A binder for this site on the histidine triad (HIT) protein of Corynebacterium otitidis faced a mixed chemical problem. The surface, mostly loops with some helix, placed oily side chains beside charged ones. Oily groups generally benefit from burial, whereas a charge stripped of water needs a polar partner in return.

The target sequence was: MSSVFSKIIAGELPGRFVYRTDTVAAFLTIEPVAYGHTLVVPVEEVDKWTDLSPELWAEVSRVARLVGRAVEESFECERAGLLIAGFEVPHAHVHVFPASDMSGYSLAAALSPDETDDAKMDDAAEKLRRALGTDSDGRPA

The starting binder, a nanobody, was: QVQLQESGGGLVQAGGSLRLSCAVSGILVSRYFTYWYRQAPGKQRELVAIILPKGGAMYADSAKGRFTISRDNTKNTVYLQMDNLKPEDTAVYYCNAERGRDDYWGQGTQVTVSS

Co-folded model of the target and the binder:
């Protein structure tokens, strides 16, 4: 079965894409640690990030850096945080999020569904798209 | 042993409502990505909705605004509330629990919507 990220990339589930190419997609998580929390995901479904080809890892890393700069530009934070875990979904993904201290690195402290606001999620995606220079589907100009 | 048991299907008139249940044993459903899929006769199985471990929900376009996925952790059960049902919602509905390499399926429950 395809992963939940592959389903989002394929359009079977909705996603708030902020940056996407033929090989990498970046979209907001619906359980963010802070608004602007983005997942950078290879389109190819590879379980562990250490199993990515050097070329695909370079592209994932390049997009993660772009998203991190967009996060710092768009949200009040000390810096963009970067984290890879991967214990729940066997599809490599890089977490990029606004952080102001180590408490921002807790995926367990992510906002619940009752704590997220669709209007704020839409606004976060639009801010990131503006900073990244991408259209409403996350495609670069 | 892990078991997923769907229930709550049946015959309903168009415009009506049904609530499907997926009772889960052998795992804590709150640790899993839980999906509802449906399959109409002669068609491919399609995704309807997903609930994530922390309770976030996402819906396929066909379900948005009419269907609601939810979970009761004390009963270890996932629900699909289906409102304003249409004949095109007629299908066998399956629940699926997924985490890492774990992938568990129920046997399905029939929903039939008459005009």
């Amino acid at each position: 079965m395809s992963s939940v990220f592959s389903k989002i990339i394929a359009g079977e589930l909705p996603g708030r894409f902020v940056y996407r190419t033929d090989t990498v997609a970046a979209f907001l998580t619906i359980e963010p640690v802070a608004y602007g929390h983005t997942l950078v995901v290879p389109v190819e479904e590879v379980d562990k990030w250490t199993d990515l080809s050097p070329e695909l890892w370079a592209e994932v890393s390049r997009v993660a850096r772009l998203v991190g700069r967009a996060v710092e530009e768009s949200f009040e934070c000390e810096r963009a945080g970067l984290l890879i875990a991967g214990f729940e979904v066997p599809h490599a993904h890089v977490h990029v999020f606004p952080a102001s201290d180590m408490s921002g690195y807790s995926l367990a402290a992510a906002l619940s569904p009752d704590e997220t606001d669709d209007a704020k999620m839409d606004d976060a995606a639009e801010k990131l798209r503006r900073a990244l220079g991408t259209d409403s589907d996350g495609r670069p100009a | 042993q892990v078991q997923l048991q769907e229930s709550g299907g049946g015959l309903v008139q168009a415009g009506g409502s049904l609530r499907l249940s997926c009772a889960v044993s052998g795992i804590l459903v709150s640790r899993y990505f839980t999906y509802w899929y449906r399959q109409a006769p002669g068609k491919q199985r399609e995704l309807v909705a997903i609930i994530l471990p922390k309770g976030g929900a996402m819906y396929a376009d066909s379900a948005k605004g009419r269907f609601t996925i939810s979970r009761d952790n004390t009963k270890n059960t996932v629900y699909l509330q289906m409102d304003n049902l249409k004949p095109e919602d007629t299908a066998v509905y399956y629940c699926n629990a997924e985490r890492g390499r774990d992938d568990y399926w129920g046997q399905g429950t029939q929903v039939t919507v008459s005009s």

Nothing was measured in a laboratory: all structures and outcomes were computed predictions. Each round altered the best design so far, called the template. Numbering ran sequentially along each chain, following no antibody scheme, and CDR1, CDR2 and CDR3 denote the nanobody's variable loops.

Round 1 changed Ile50 to His in the binder's CDR2, which appeared severely detrimental to predicted binding. The isoleucine had rested against the target's Val4 and Leu13, but with histidine the nanobody could not be placed reliably. A flat, polar ring was probably a poor partner for those aliphatic side chains. The starting design remained the template.

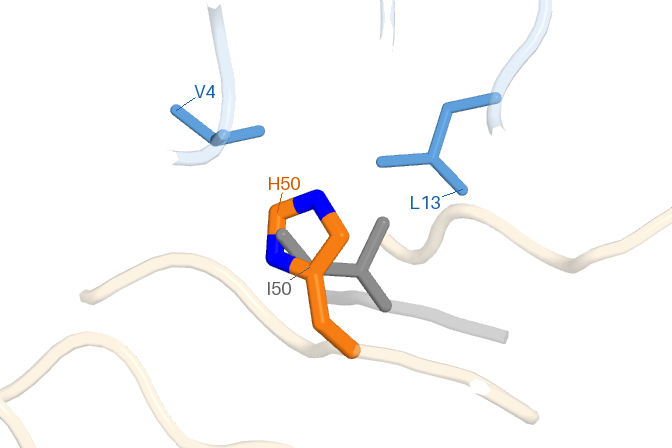
Ile50 to His beside target Val4 and Leu13, with the old side chain gray, the new one orange and target residues blue. Only one of the repeated predictions is pictured each time, with dashes for its possible hydrogen bonds; only those that persist from model to model count as bonds in the text.

In round 2, Lys54 to Tyr in CDR2 made predicted binding much weaker. The lysine had touched target Glu31 and Ala110, hydrogen bonding to Glu31 through its own backbone and also bonding to the backbone of target Ala108. The variant gave no trustworthy complex. Perhaps a rigid ring could not reproduce the reach of lysine's flexible, amine-tipped chain. Lys54 stayed.

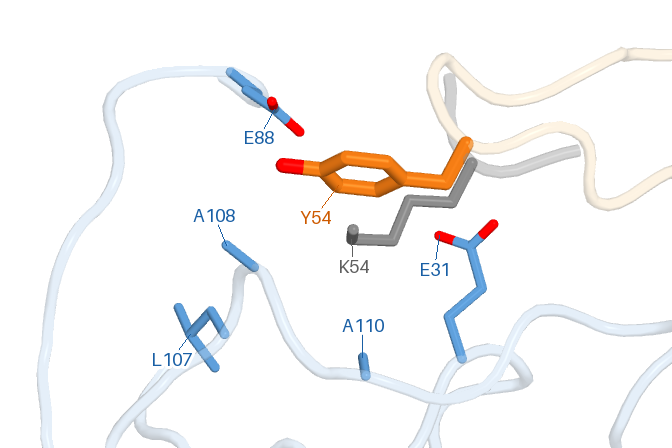
Lys54 to Tyr near target Glu31, Ala108 and Ala110.

For binding to the target, round 3's Met58 to Tyr in CDR2 was predicted to be very harmful. Methionine had nestled among the target's Ile8, Leu13, Pro14 and Ile30. Tyrosine left the binding arrangement uncertain, suggesting that this hydrophobic patch did not suit a broad ring bearing a hydroxyl. The change was discarded.

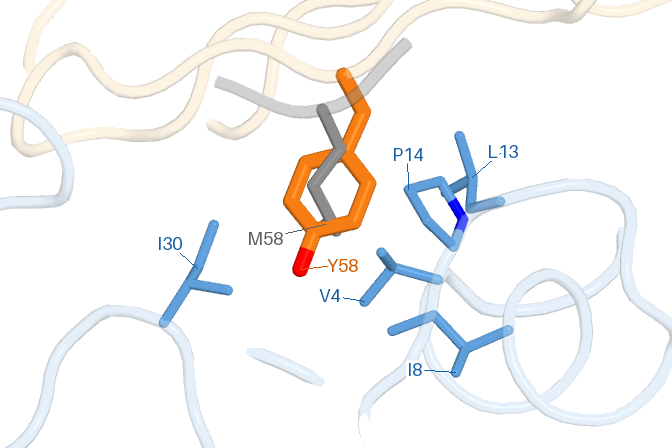
Met58 to Tyr among target Ile8, Leu13, Pro14 and Ile30.

Round 4 combined Phe33 to Arg in CDR1 with Pro53 to His in CDR2, and the pair appeared detrimental to modelled binding. Phenylalanine had lain against target Val4, Glu88 and Val89, whereas arginine offered only a hydrogen bond to the Glu88 backbone. Histidine lost proline's faint contact with that glutamate, and binder Tyr35 parted from target Lys7. Lost packing was a plausible cause, though neither change could be blamed alone. Neither was kept.

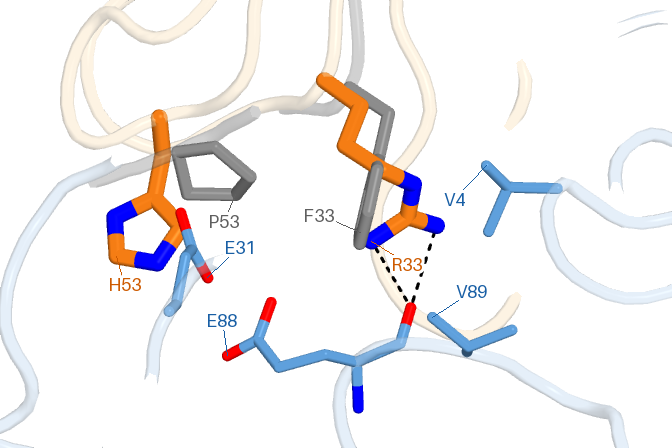
Phe33 to Arg and Pro53 to His with target Val4, Glu31, Glu88 and Val89.

In round 5, Gly56 to Leu in CDR2 and Gly100 to Ala in CDR3 made computed binding far weaker. The glycines had formed backbone hydrogen bonds, Gly56 with target Glu31 and Gly100 with the backbone of target Glu88. Both bonds vanished, as leucine settled against target Ile30 and Pro113 and alanine merely grazed target Glu88 and Pro90. Binder Phe33, Leu52 and Lys54 also lost contacts. Glycine permits backbone shapes that other residues resist, which either loop may have needed. Both glycines were retained.

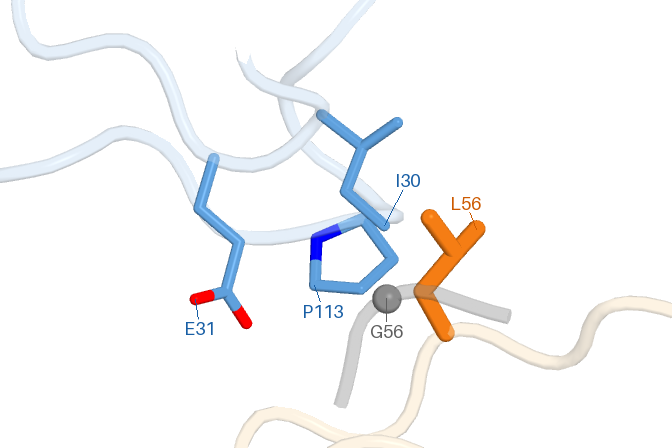
Gly56 to Leu beside target Ile30, Glu31 and Pro113.

Round 6 changed Leu52 to His and Gly56 to Lys, both in CDR2, and for predicted binding this was very harmful. Leu52 had leaned on target Ile30 and Glu31, next to the backbone bond from Gly56. No dependable placement emerged for the variant, so the separate effects were unclear. Offering a positive charge near a glutamate was evidently not enough, and the template stood.

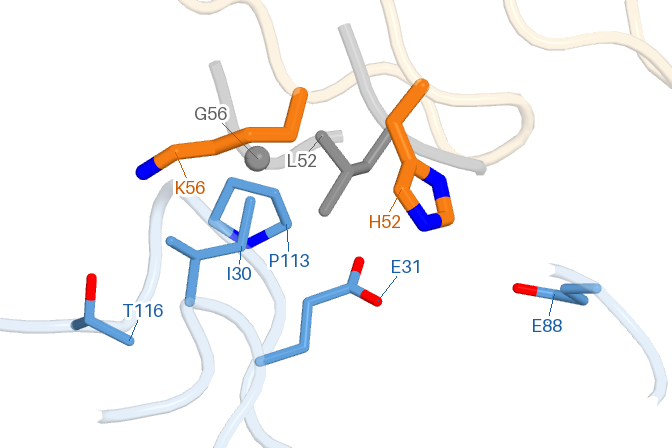
Leu52 to His and Gly56 to Lys near target Ile30, Glu31, Glu88 and Pro113.

In round 7, Phe33 to Tyr in CDR1 appeared beneficial to predicted binding. The ring still lay against target Val4, Glu88 and Val89, and its new hydroxyl added a hydrogen bond to Glu88. Unlike the earlier arginine, tyrosine supplied a polar partner without surrendering the packing, which likely explained the gain. This design became the template.

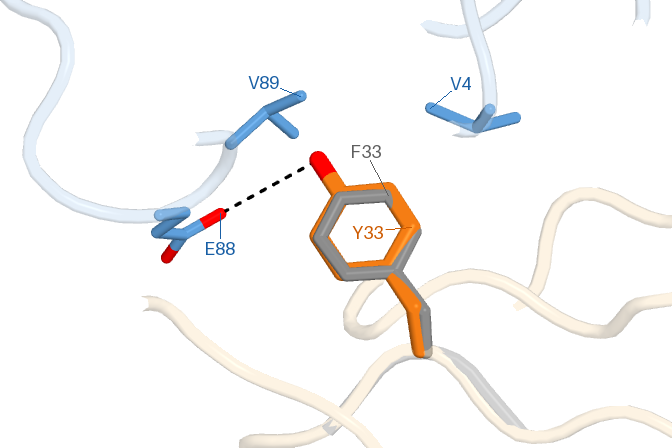
Phe33 to Tyr with target Val4, Glu88 and Val89.

In round 8, Pro53 to Leu in CDR2 made modelled binding much weaker. Proline had only brushed target Glu31 and Glu88. Leucine pressed against Glu88, but that glutamate lost its hydrogen bond and packing with binder Tyr33, along with its salt bridge to binder Arg99. Trading polar partners for a hydrocarbon neighbour was probably costly, as losing proline's rigidity may also have been. Proline stayed.

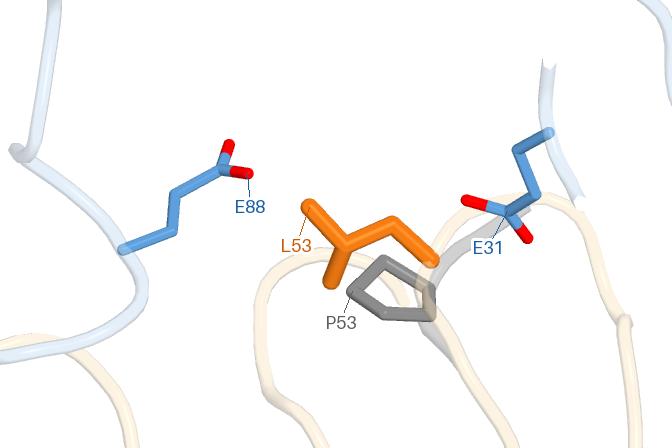
Pro53 to Leu beside target Glu31 and Glu88.

For binding to the target, round 9's Glu98 to His in CDR3 was computed to be very harmful. The glutamate had scarcely reached target Met1, while histidine rested on target Pro90. Elsewhere, the hydrogen bonds from binder Tyr33 to target Glu88 and from the binder's Lys54 backbone to target Glu31 disappeared. Losses in other loops suggested that the nanobody had shifted on the surface. The change was dropped.

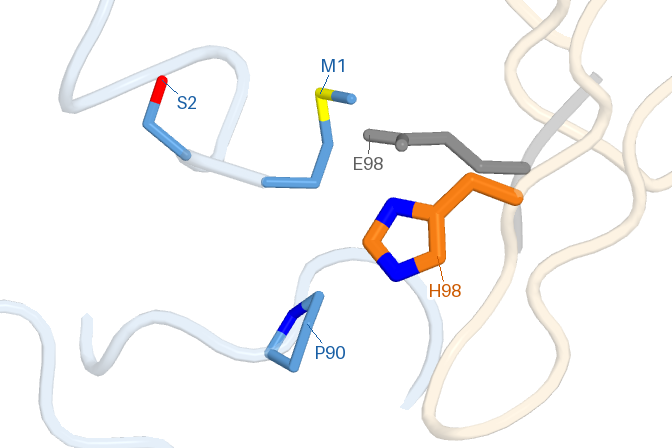
Glu98 to His near target Met1, Ser2 and Pro90.

In round 10, Met58 to Val in CDR2 appeared strongly detrimental to predicted binding. Methionine's fit among target Ile8, Leu13, Pro14 and Ile30 gave way to a complex too uncertain to interpret. Valine is hydrophobic but short and branched next to the backbone, so it may have failed to reach across the patch. Together with round 3, this suggested that shape mattered as well as oiliness. The template was unchanged.

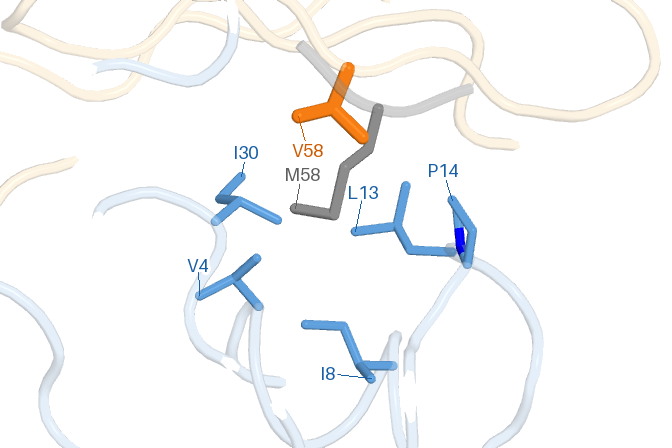
Met58 to Val among target Ile8, Leu13, Pro14 and Ile30.

In round 11, Val29 to Ala in CDR1 and Met58 to Leu in CDR2 made predicted binding stronger. Binder position 29 had no lasting contact with the target before or after. Leucine kept methionine's contacts with target Ile8, Leu13, Pro14 and Ile30. Longer than valine, smaller than tyrosine and less flexible than methionine, it plausibly fitted well, but an indirect benefit from alanine could not be excluded. Both changes joined Tyr33 in the new template.

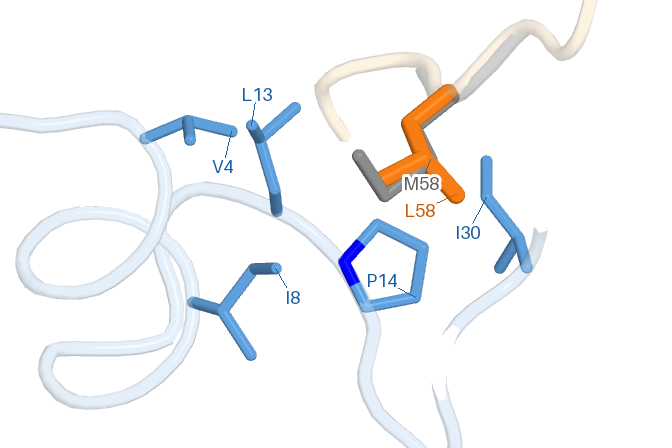
Met58 to Leu among target Ile8, Leu13, Pro14 and Ile30.

Round 12 tried Pro53 to Leu on this template, and for modelled binding it was again very harmful. Proline's light touch became firm contact with target Glu88, which once more lost its hydrogen bond from binder Tyr33 and its salt bridge with binder Arg99. The backbone bond from binder Gly56 to target Glu31, absent from this template, returned without making up the difference. Leucine was not adopted.

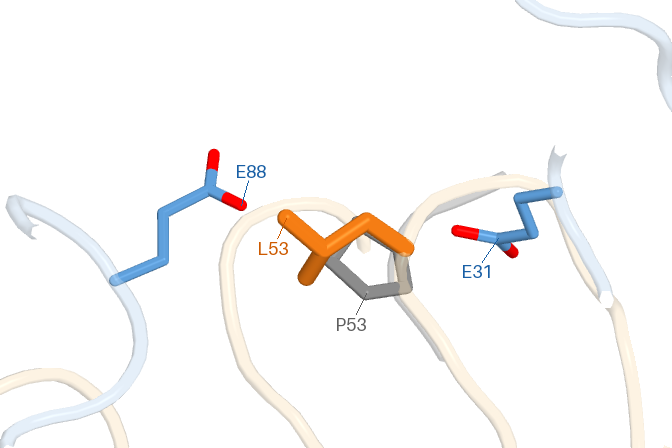
Pro53 to Leu with target Glu31 and Glu88.

In round 13, Asp102 to Ala in CDR3 appeared detrimental to computed binding. Neither residue touched the target consistently, and the only difference seen was a regained backbone hydrogen bond from binder Gly56 to target Glu31. The contacts did not explain this result. Asp102 stayed.

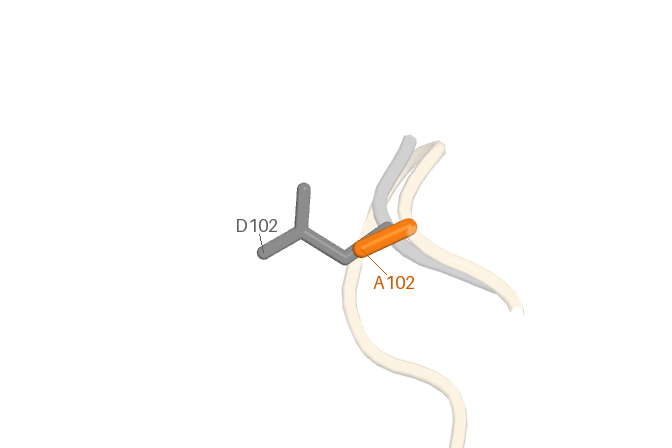
Asp102 to Ala, with no target residue near enough to be drawn.

In round 14, Pro53 to Leu in CDR2 and Arg99 to Tyr in CDR3 made predicted binding far weaker. Leucine again lay against target Glu88. Tyrosine touched target Phe87 and Glu88 but, being uncharged, could not replace arginine's salt bridge. Backbone bonds from binder Gly55 and Gly56 to target Glu31 reappeared. Because Pro53 to Leu had been so damaging alone, the cost of losing arginine remained unknown. Both changes were discarded.

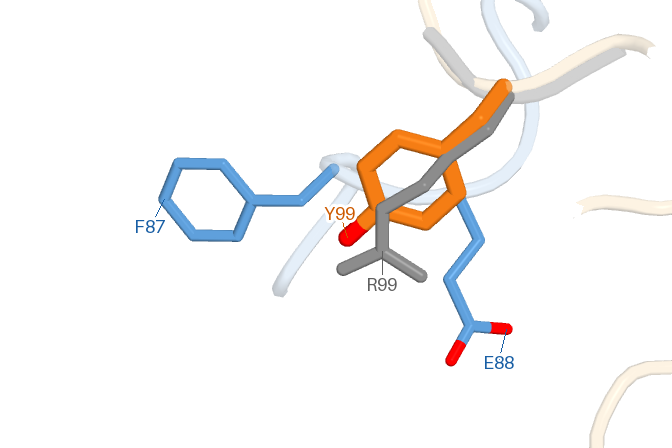
Arg99 to Tyr beside target Phe87 and Glu88.

Round 15 paired Tyr35 to Ser in CDR1 with Leu52 to Lys in CDR2, which for predicted binding was severely harmful. Tyr35 had lain along target Lys7, and Leu52 against target Ile30 and Glu31, but the variant could not be positioned with confidence. As in round 6, a polar replacement may have removed useful packing at binder position 52, though a second change again obscured the cause. The template stood.

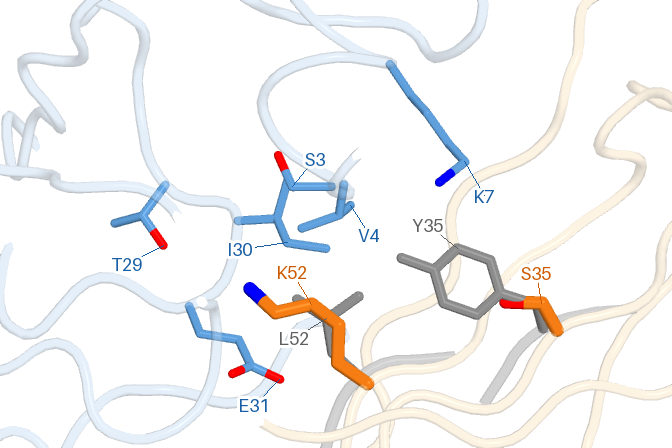
Leu52 to Lys and Tyr35 to Ser with target Val4, Lys7, Ile30 and Glu31.

In round 16, Tyr35 to Ser alone appeared detrimental to modelled binding. Serine did not maintain the contact with target Lys7. Binder Tyr33 also lost its hydrogen bond to target Glu88, and binder Ile50 parted from target Leu13, so the large ring probably helped seat its neighbours. The setback was milder than in round 15, implying that Leu52 to Lys had added harm there. Tyr35 was retained.

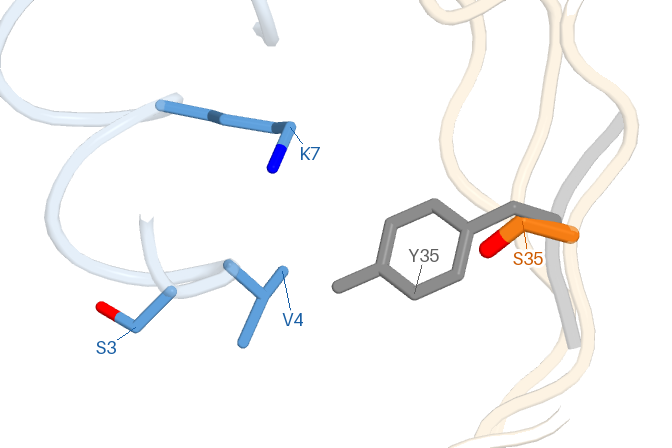
Tyr35 to Ser near target Ser3, Val4 and Lys7.

The best design overall came from round 11 and carried Val29 to Ala, Phe33 to Tyr and Met58 to Leu. Its interface was modelled with confidence, and its predicted binding was far better than at the start.

Its sequence was: QVQLQESGGGLVQAGGSLRLSCAVSGILASRYYTYWYRQAPGKQRELVAIILPKGGALYADSAKGRFTISRDNTKNTVYLQMDNLKPEDTAVYYCNAERGRDDYWGQGTQVTVSS

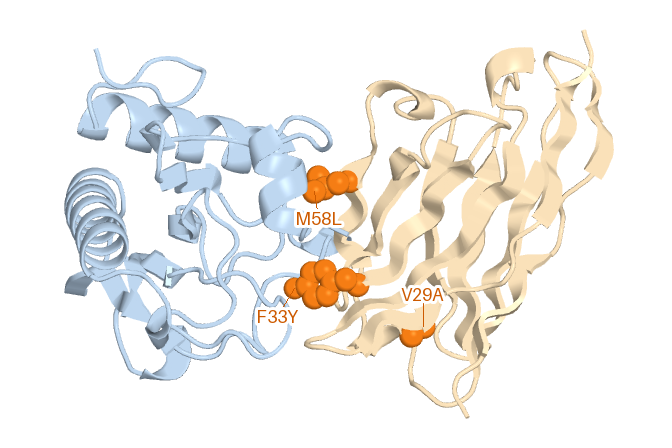
The whole final complex, with the target pale blue, the binder pale orange and side chains that differ from the start as orange spheres.

The predictions favored a binder that met the target's oily surface with well-sized aliphatic side chains: Ile50 against target Val4 and Leu13, Leu52 against target Ile30, and leucine or methionine at position 58 among target Ile8, Leu13, Pro14 and Ile30. Around target Glu88 they favored polar partners, namely the binder's Tyr33 hydroxyl, Arg99 charge and Gly100 backbone. Binder Lys54 linked target Glu31 and Ala108, while the rings of binder Tyr35 and framework Tyr37 covered target Lys7.

On the binder, the predictions argued against polar replacements at 50 and 52, tyrosine at 54, a short or bulky aromatic residue at 58, a small one at 35, and replacing Gly56 and Gly100 together. They also favored keeping Pro53, Glu98 and Asp102 despite little or no direct contact, and avoiding new packing bought at the expense of the polar bonds to target Glu88 and Glu31.